Substitutions in a minibinder against a Lactococcus piscium DUF1310 family protein

Target, the DUF1310 family protein (possibly a single domain of it): MNRQALNDEMVAVVKSDEAHKIVEHEVKSLDEEAFTPEGVIKSYEINYKSIKYNPMGSIMFDVIINRDSNLVVSCSLNKRSGILSSGGVVLSENLVGLTERKGG

Starting binder: MRYLRFEYNGKKKLFPDVEDFYEDGRYIYIILKDKVVVADLESDDFAAYEKDENGNPTDKEVPVDENAFIPLN

A model of the two together, with the target as the first chain:
Amino acid sequence: MNRQALNDEMVAVVKSDEAHKIVEHEVKSLDEEAFTPEGVIKSYEINYKSIKYNPMGSIMFDVIINRDSNLVVSCSLNKRSGILSSGGVVLSENLVGLTERKGG
Amino acid sequence: MRYLRFEYNGKKKLFPDVEDFYEDGRYIYIILKDKVVVADLESDDFAAYEKDENGNPTDKEVPVDENAFIPLN
Repeated sequence: MNRQALNDEMVAVVKSDEAHKIVEHEVKSLDEEAFTPEGVIKSYEINYKSIKYNPMGSIMFDVIINRDSNLVVSCSLNKRSGILSSGGVVLSENLVGLTERKGG
Repeated sequence: MRYLRFEYNGKKKLFPDVEDFYEDGRYIYIILKDKVVVADLESDDFAAYEKDENGNPTDKEVPVDENAFIPLN
């Protein structure tokens, strides 16, 4: 499999409905009112230029919150037995401040 | 500084100052500047190890403060 074909496969996985449901679930876990007037998270956008594999075969990528490059969720997707899942996310400091302040 | 947010023993946790992470279905590997914390997702057990020149954990165990696992509501 050449490099372009591998990249195209990763992009297809990240664009899938299953991946978007996982991202929305992770975002909603940060802000249960996400995408409503009451929420602090208004939008998300996947940075498709950030897509990479890690050595364990996970697909990693960044999600930009509220069109603000300081509000980032870094996702890792695993595919085991045909099922996509996420074991956790890495959050930028400003995103933690945004979502923990609302919760607290 | 960046935080890993993950579920550990049925509770959401933050771990601070994270460079990267990966998991293999049982363990989560939290990559820090000079060590790797390996947390067993099937138990309460965790330990930290020095990193080798490739960023992988070695067999040399080093201290890790359990208070670095910050509980979330």

All structures and binding outcomes here are computed predictions, not measurements.

1. Only variants that improve binding qualify. Does one with Y to R at position 3, L to F at 14 and E to Q at 23 make the cut? Prediction: it doesn't; binding falls sharply. Binder R3 keeps the backbone hydrogen bond to target L91 and adds a salt bridge to E100, but loses the tyrosine's packing against E93. Binder Q23 still bonds to target N78 but leaves G87, and F14 finds no lasting contact. The new charge pair apparently cannot offset the lost packing.

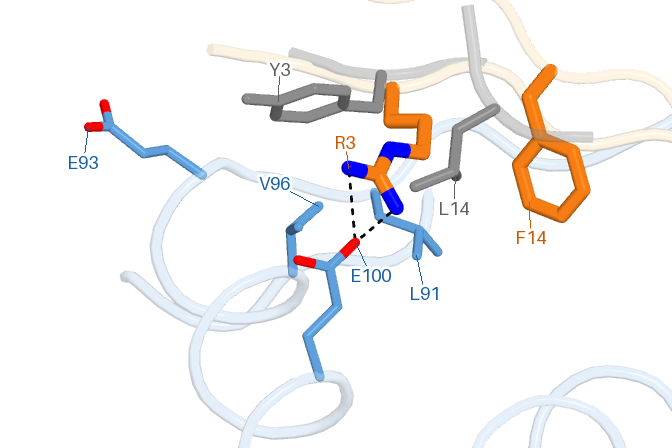
Y to R at 3 and L to F at 14 near target L91, E93, V96 and E100, with old side chains gray, new ones orange and target residues blue. Here and below, any dashes link polar atoms that lie close in one sampled model; the description keeps to bonds found in a majority of the models.

2. R to Y at position 5, E to D at 23, L to Q at 32 and N to F at 56: keep or toss? Prediction: either; binding is about the same. Binder Y5 preserves the arginine's hydrogen bonds to target S29 and V89, while D23 holds target N78 and adds a salt bridge to R80. Binder F56 meets target P55, and Q32 stays off the interface. The extra contacts bring no clear benefit, and the starting design remains the parent.

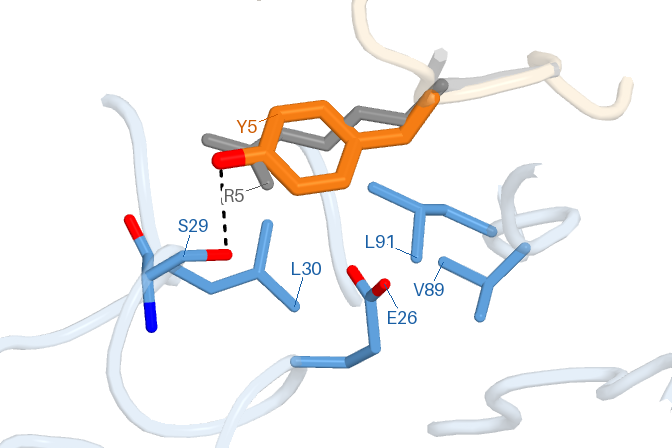
R to Y at 5, with target E26, S29, L30, V89 and L91.

3. Is binding gained or reduced with R to H at position 5, L to P at 14, F to L at 21 and D to E at 24? Prediction: greatly reduced, with no reliable bound arrangement. In the parent, R5 reaches target S29, L30 and L91, and F21 covers S76 and G88 through V90. Shortening both may weaken two anchors, and proline, lacking a backbone NH, could disturb the binder's second strand.

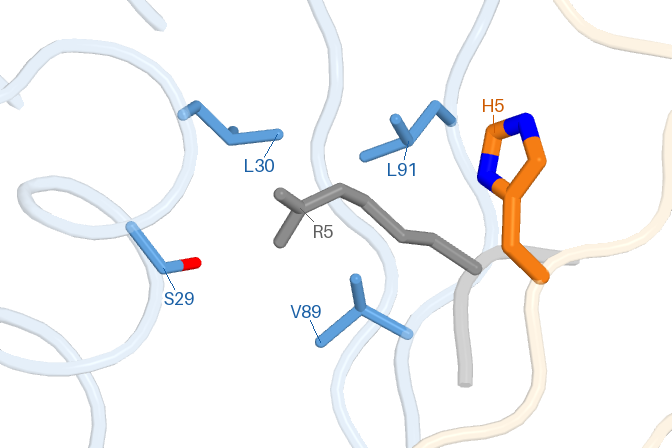
R to H at 5, overlaid on the parent's pose, with target S29, L30, V89 and L91.

4. How do E to D at position 23, Y to L at 29 and V to L at 64 affect the bound state? Prediction: it is destabilised. Binder D23 hydrogen bonds to target S58 and S76 as well as N78, though it leaves G87. Binder L29 reaches target M56, which the tyrosine did not, and L64 sits away from the target. These mostly added contacts do not explain the decline.

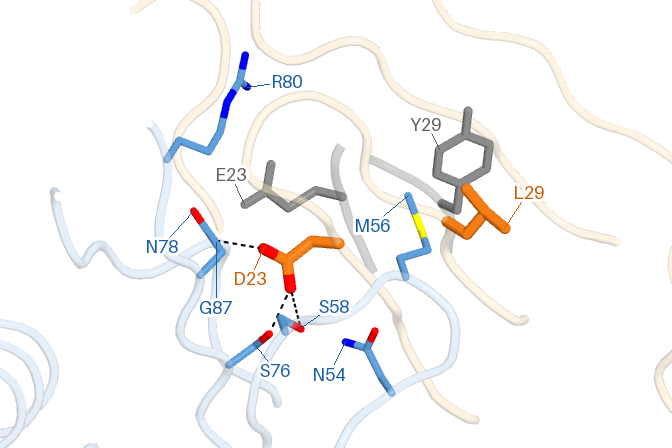
E to D at 23 and Y to L at 29, with target M56, S58, S76 and N78.

5. Which direction does binding move with M to K at position 1, R to Y at 2, L to V at 4 and F to V at 21? Prediction: steeply downward, and no dependable pose emerges. The parent's M1 bonds to target E93 through its backbone, while R2 and F21 both rest on target V90. Valine may be too short to replace the phenylalanine ring, although the other substitutions could share the blame.

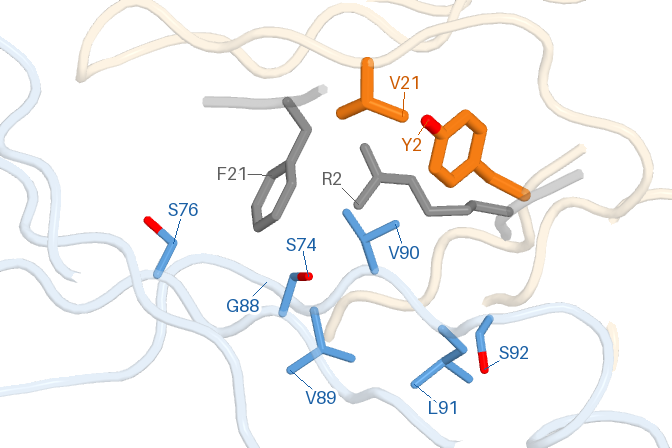
F to V at 21 and R to Y at 2, with target S76, G88, V89 and V90.

6. Does a variant with Y to L at position 3, D to I at 20 and E to S at 23 qualify as an improvement? Prediction: it doesn't; binding drops heavily and its placement is uncertain. Leucine offers less surface than the parent's Y3 lays against target E93 and V96, and serine may not reach target N78 as E23 does. Binder D20 only grazes target M60 to begin with.

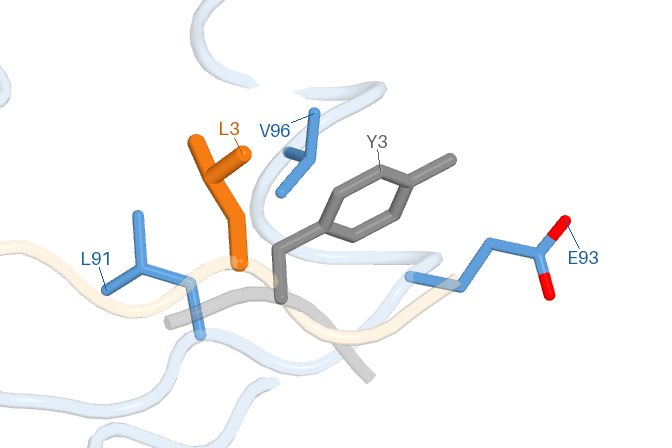
Y to L at 3, with target L91, E93 and V96.

7. R to I at position 5, L to F at 14 and E to D at 23: keep or toss? Prediction: toss; binding is much worse, with no trustworthy complex. Isoleucine's side chain cannot make the hydrogen bonds that binder R5 offers target S29. Since D23 is tolerated in step 2, suspicion falls on I5 or on the bulkier F14, at a site bordering target L91 and V96.

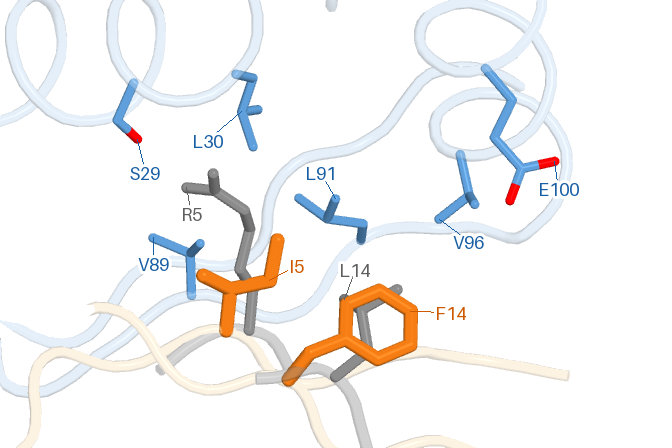
R to I at 5 and L to F at 14, with target S29, L30, L91 and V96.

8. Is binding gained or reduced with M to G at position 1, E to Q at 23, Y to V at 29 and K to R at 35? Prediction: reduced. Binder G1 loses the backbone-to-backbone bond with target E93, perhaps because glycine loosens the chain end. Binder Q23 loses the bond to target N78 and only brushes G87. Neither V29 nor R35 engages the target, so nothing replaces those bonds.

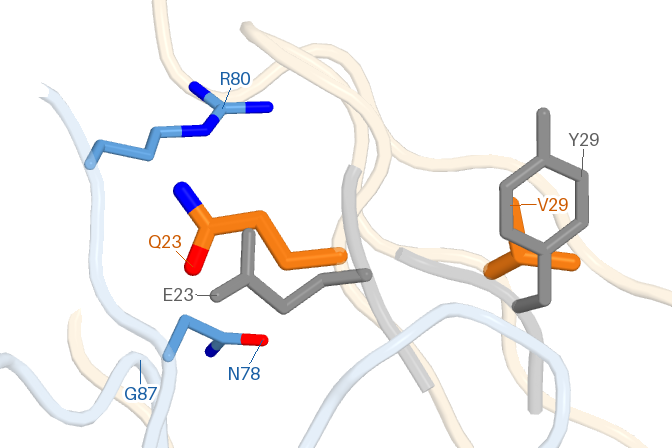
E to Q at 23 and Y to V at 29, with target N78, R80 and G87.

9. What do R to Y at position 5, E to D at 23 and F to K at 46 do to the bound state? Prediction: it is stabilised. Binder Y5 retains the arginine's hydrogen bonds and its packing on target S29, L30 and L91, and adds packing on V89. A ring tipped with a hydroxyl plausibly suits this partly greasy, partly polar patch. Binder D23 keeps target N78 and bonds to R80 through its backbone, while K46 makes no steady contact. Step 2 has Y5 and D23 without a gain, so the accompanying substitutions seem to matter. All three carry forward into the new parent.

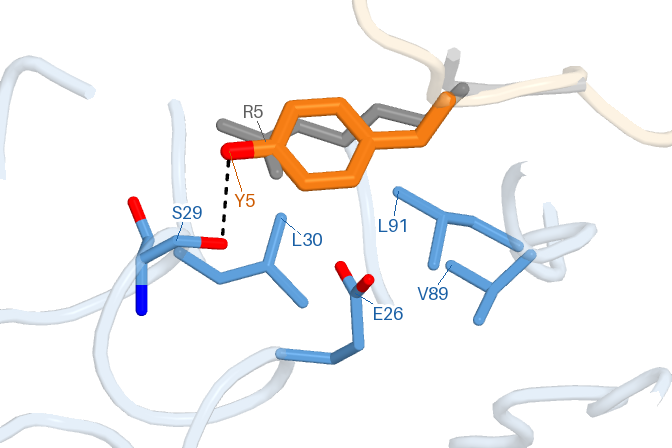
R to Y at 5, with target E26, S29, L30, V89 and L91.

10. Which way does binding move with Y to M at position 3, L to H at 4, Y to W at 5 and E to F at 7? Prediction: far downward. The pose shifts, and the backbone bonds from binder positions 1, 3 and 5 to the backbones of target E93, L91 and V89 disappear. Binder W5 keeps only packing on target L91, losing S29. H4 gains target V90 and F7 skims the surface, evidently too little to replace the strand pairing.

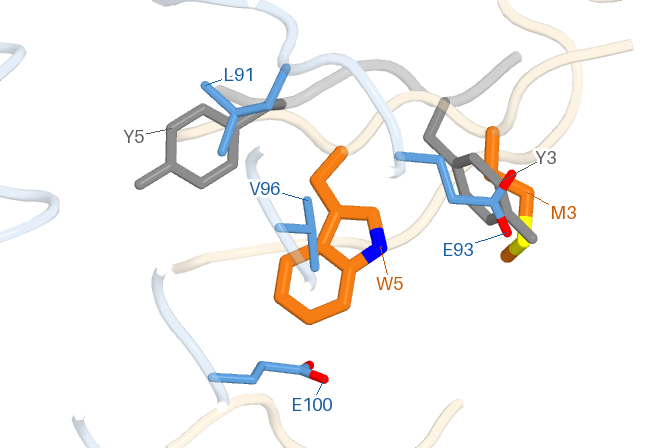
Y to W at 5 and Y to M at 3, with the old binder overlaid on the new pose, near target L91, E93, V96 and E100.

11. If only better binding counts, does L to Q at position 4, with Y to A at 5, F to A at 15 and D to F at 20, qualify? Prediction: it doesn't; binding plunges and no pose is convincing. Alanine removes the ring and hydroxyl that the parent's Y5 presents to target S29, L30, V89 and L91. Binder F15 has no lasting target contact, but trimming it might weaken the fold.

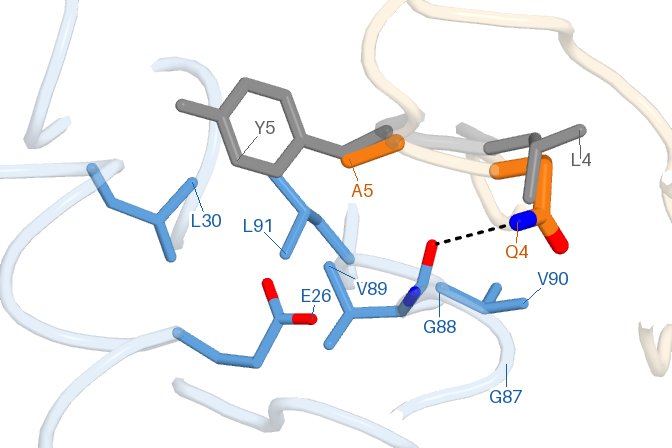
Y to A at 5 and L to Q at 4, with target L30, V89, V90 and L91.

12. Y to W at position 3, L to D at 4 and D to K at 23: keep or toss? Prediction: toss; binding worsens greatly and the docking is unreliable. Lysine reverses the charge where the parent's D23 bonds to target N78 and R80. Binder D4 would put a charge beside the nonpolar target V89 and V90, and W3 may be too bulky for the tyrosine's place against V96.

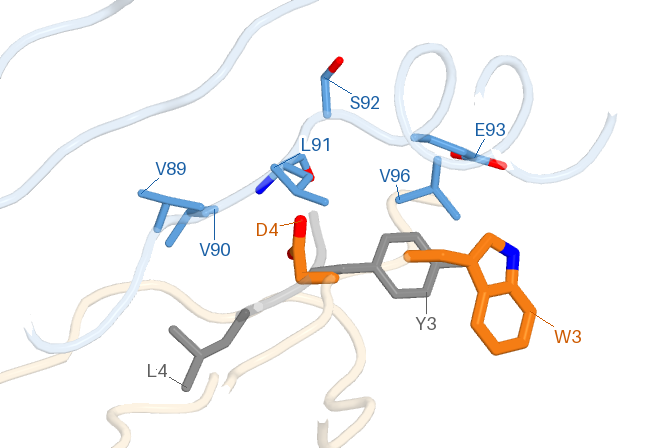
Y to W at 3 and L to D at 4, overlaid on the parent's pose, with target V89, V90, L91 and V96.

13. Is binding gained or reduced with F to Y at position 21, I to V at 28, I to A at 30 and V to I at 37? Prediction: neither; it is roughly unchanged. Binder Y21 adds hydrogen bonds to the backbone of target S74 and C75, and V28 packs on target G88. However, the pose shifts, and binder Y5 loses its bond to the target S29 backbone. Gains and losses appear to cancel, and the parent stays.

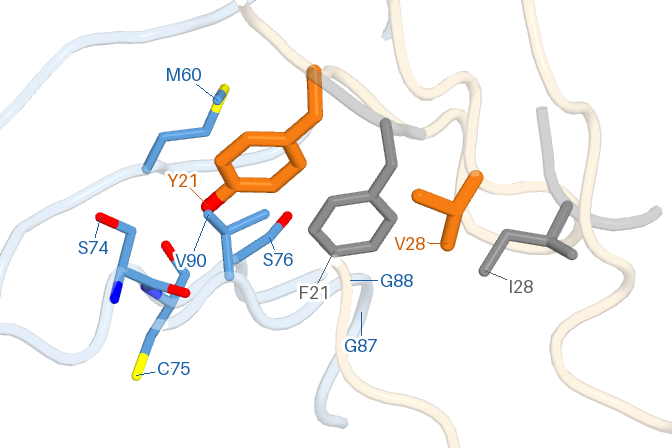
F to Y at 21 and I to V at 28, with target M60, S74, C75, G88 and V90.

14. How does the bound state respond to K to I at position 13, F to Q at 21, Y to L at 29 and N to L at 56? Prediction: it is stabilised. Binder Q21 gives up some of the ring's packing but stays on target V90 and hydrogen bonds to the G88 backbone, a natural partner for an amide. Binder L29 meets target M56, Y22 spreads onto target N54 and M60, and D23 bonds to target S58. I13 and L56 lie off the interface. L29 also appears in the weaker step 4 variant, so the credit belongs to the set, which becomes the parent.

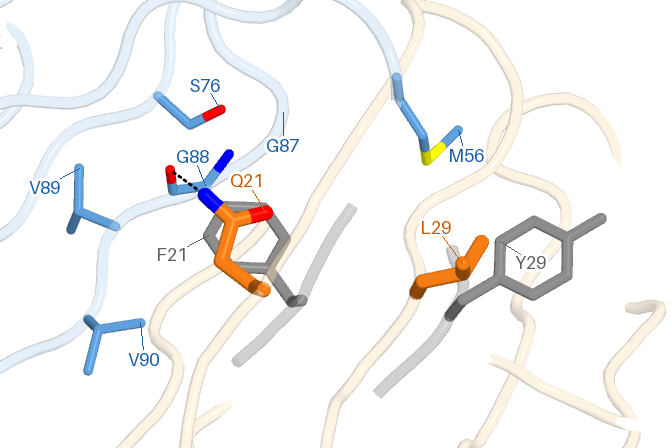
F to Q at 21 and Y to L at 29, with target M56, G88 and V90.

15. Where does binding go with L to Q at position 4, D to Y at 23, L to I at 29 and K to R at 35? Prediction: sharply downward, leaving no credible pose. The parent's D23 sits among hydrogen bonds to target S58, S76, N78 and G87, a polar niche that tyrosine probably overfills. Branched I29 might also fit target M56 less well than leucine.

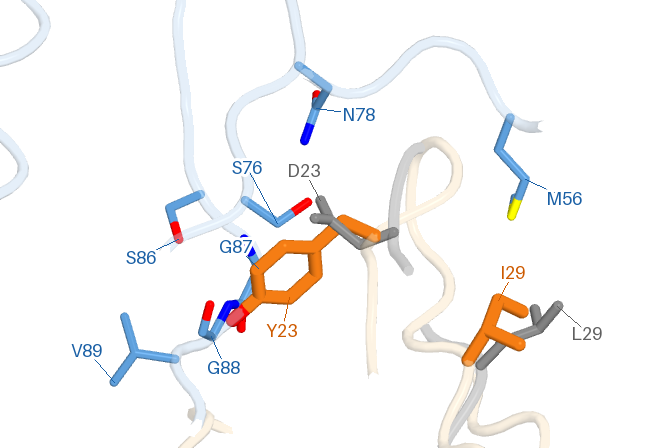
D to Y at 23 and L to I at 29, overlaid on the parent's pose, with target M56, S76, N78 and G87.

16. Does E to A at position 7, with Q to D at 21 and D to E at 23, qualify as a gain? Prediction: it doesn't; binding falls a long way. Binder D21 loses the bond to target G88, perhaps because aspartate is shorter and cannot donate as glutamine does. Binder E23 loses the aspartate's whole hydrogen-bond network, and L29 comes off target M56. Glutamate works at 23 in the starting design, so its fit seems to depend on its neighbours.

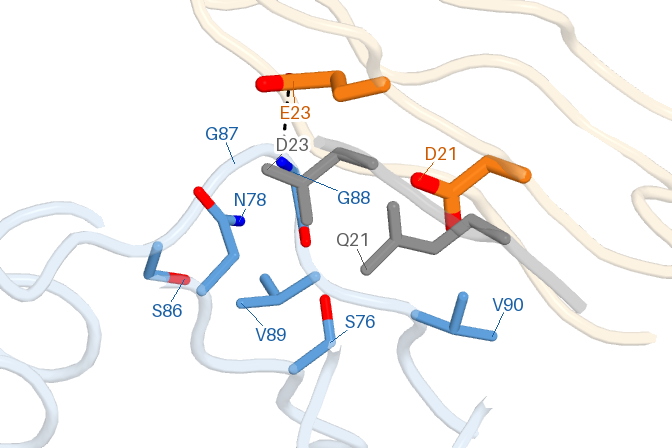
D to E at 23 and Q to D at 21, with target S76, N78, G87, G88 and V90.

17. R to P at position 2, Y to N at 22 and D to N at 23: keep or toss? Prediction: toss; binding is far weaker, with no well-defined pose. Binder N22 lacks the ring that covers target N54, M56 and M60. N23 keeps the aspartate's size but drops its charge, and P2 replaces a contact with target V90 and may distort the neighbouring strand pairing.

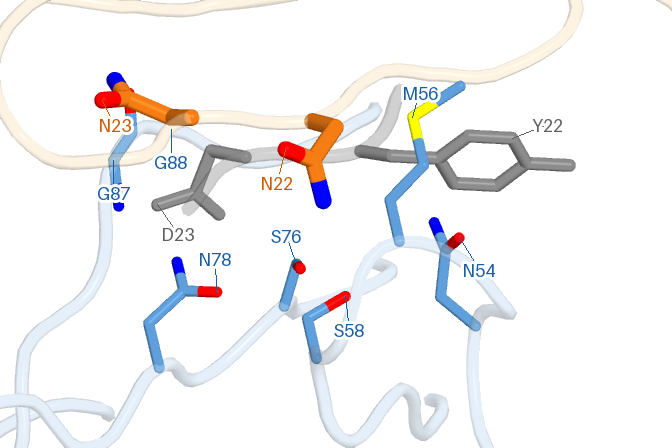
D to N at 23 and Y to N at 22, with target N54, M56, S58, S76 and N78.

The best design is the step 14 variant, which includes the step 9 substitutions. It has a confidently modelled interface and is predicted to bind far better than the start.

Final binder: MRYLYFEYNGKKILFPDVEDQYDDGRYILIILKDKVVVADLESDDKAAYEKDENGLPTDKEVPVDENAFIPLN

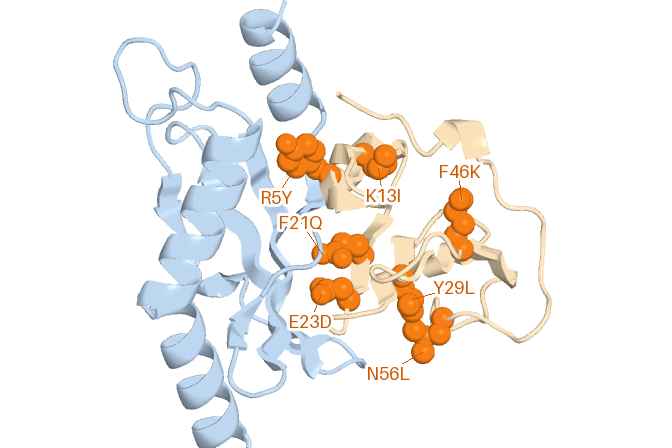
The final complex, with the target pale blue, the binder pale orange and side chains that differ from the start as orange spheres.

Because every step changes several residues, preferences at single positions are inferences. The predictions favor a binder whose positions 1, 3 and 5 pair backbone to backbone with target E93, L91 and V89, with R2 resting on target V90. They favor tyrosine at 3, against target V96. At 5 they favor a side chain that both packs on target L30 and L91 and hydrogen bonds to S29, as tyrosine and arginine do.

Along the binder's third strand, they favor glutamine at 21 to reach the target G88 backbone, though phenylalanine and tyrosine also serve. Y22 and L29 supply packing around target M56, and a compact aspartate at 23 fits among target S58, S76, N78 and G87.

They disfavor variants that replace Y3 or L4, put small or purely hydrocarbon side chains at 5, shorten 21, or make 23 bulky, positive or neutral. Extra contacts are a poor guide, especially when they come at the expense of the strand pairing.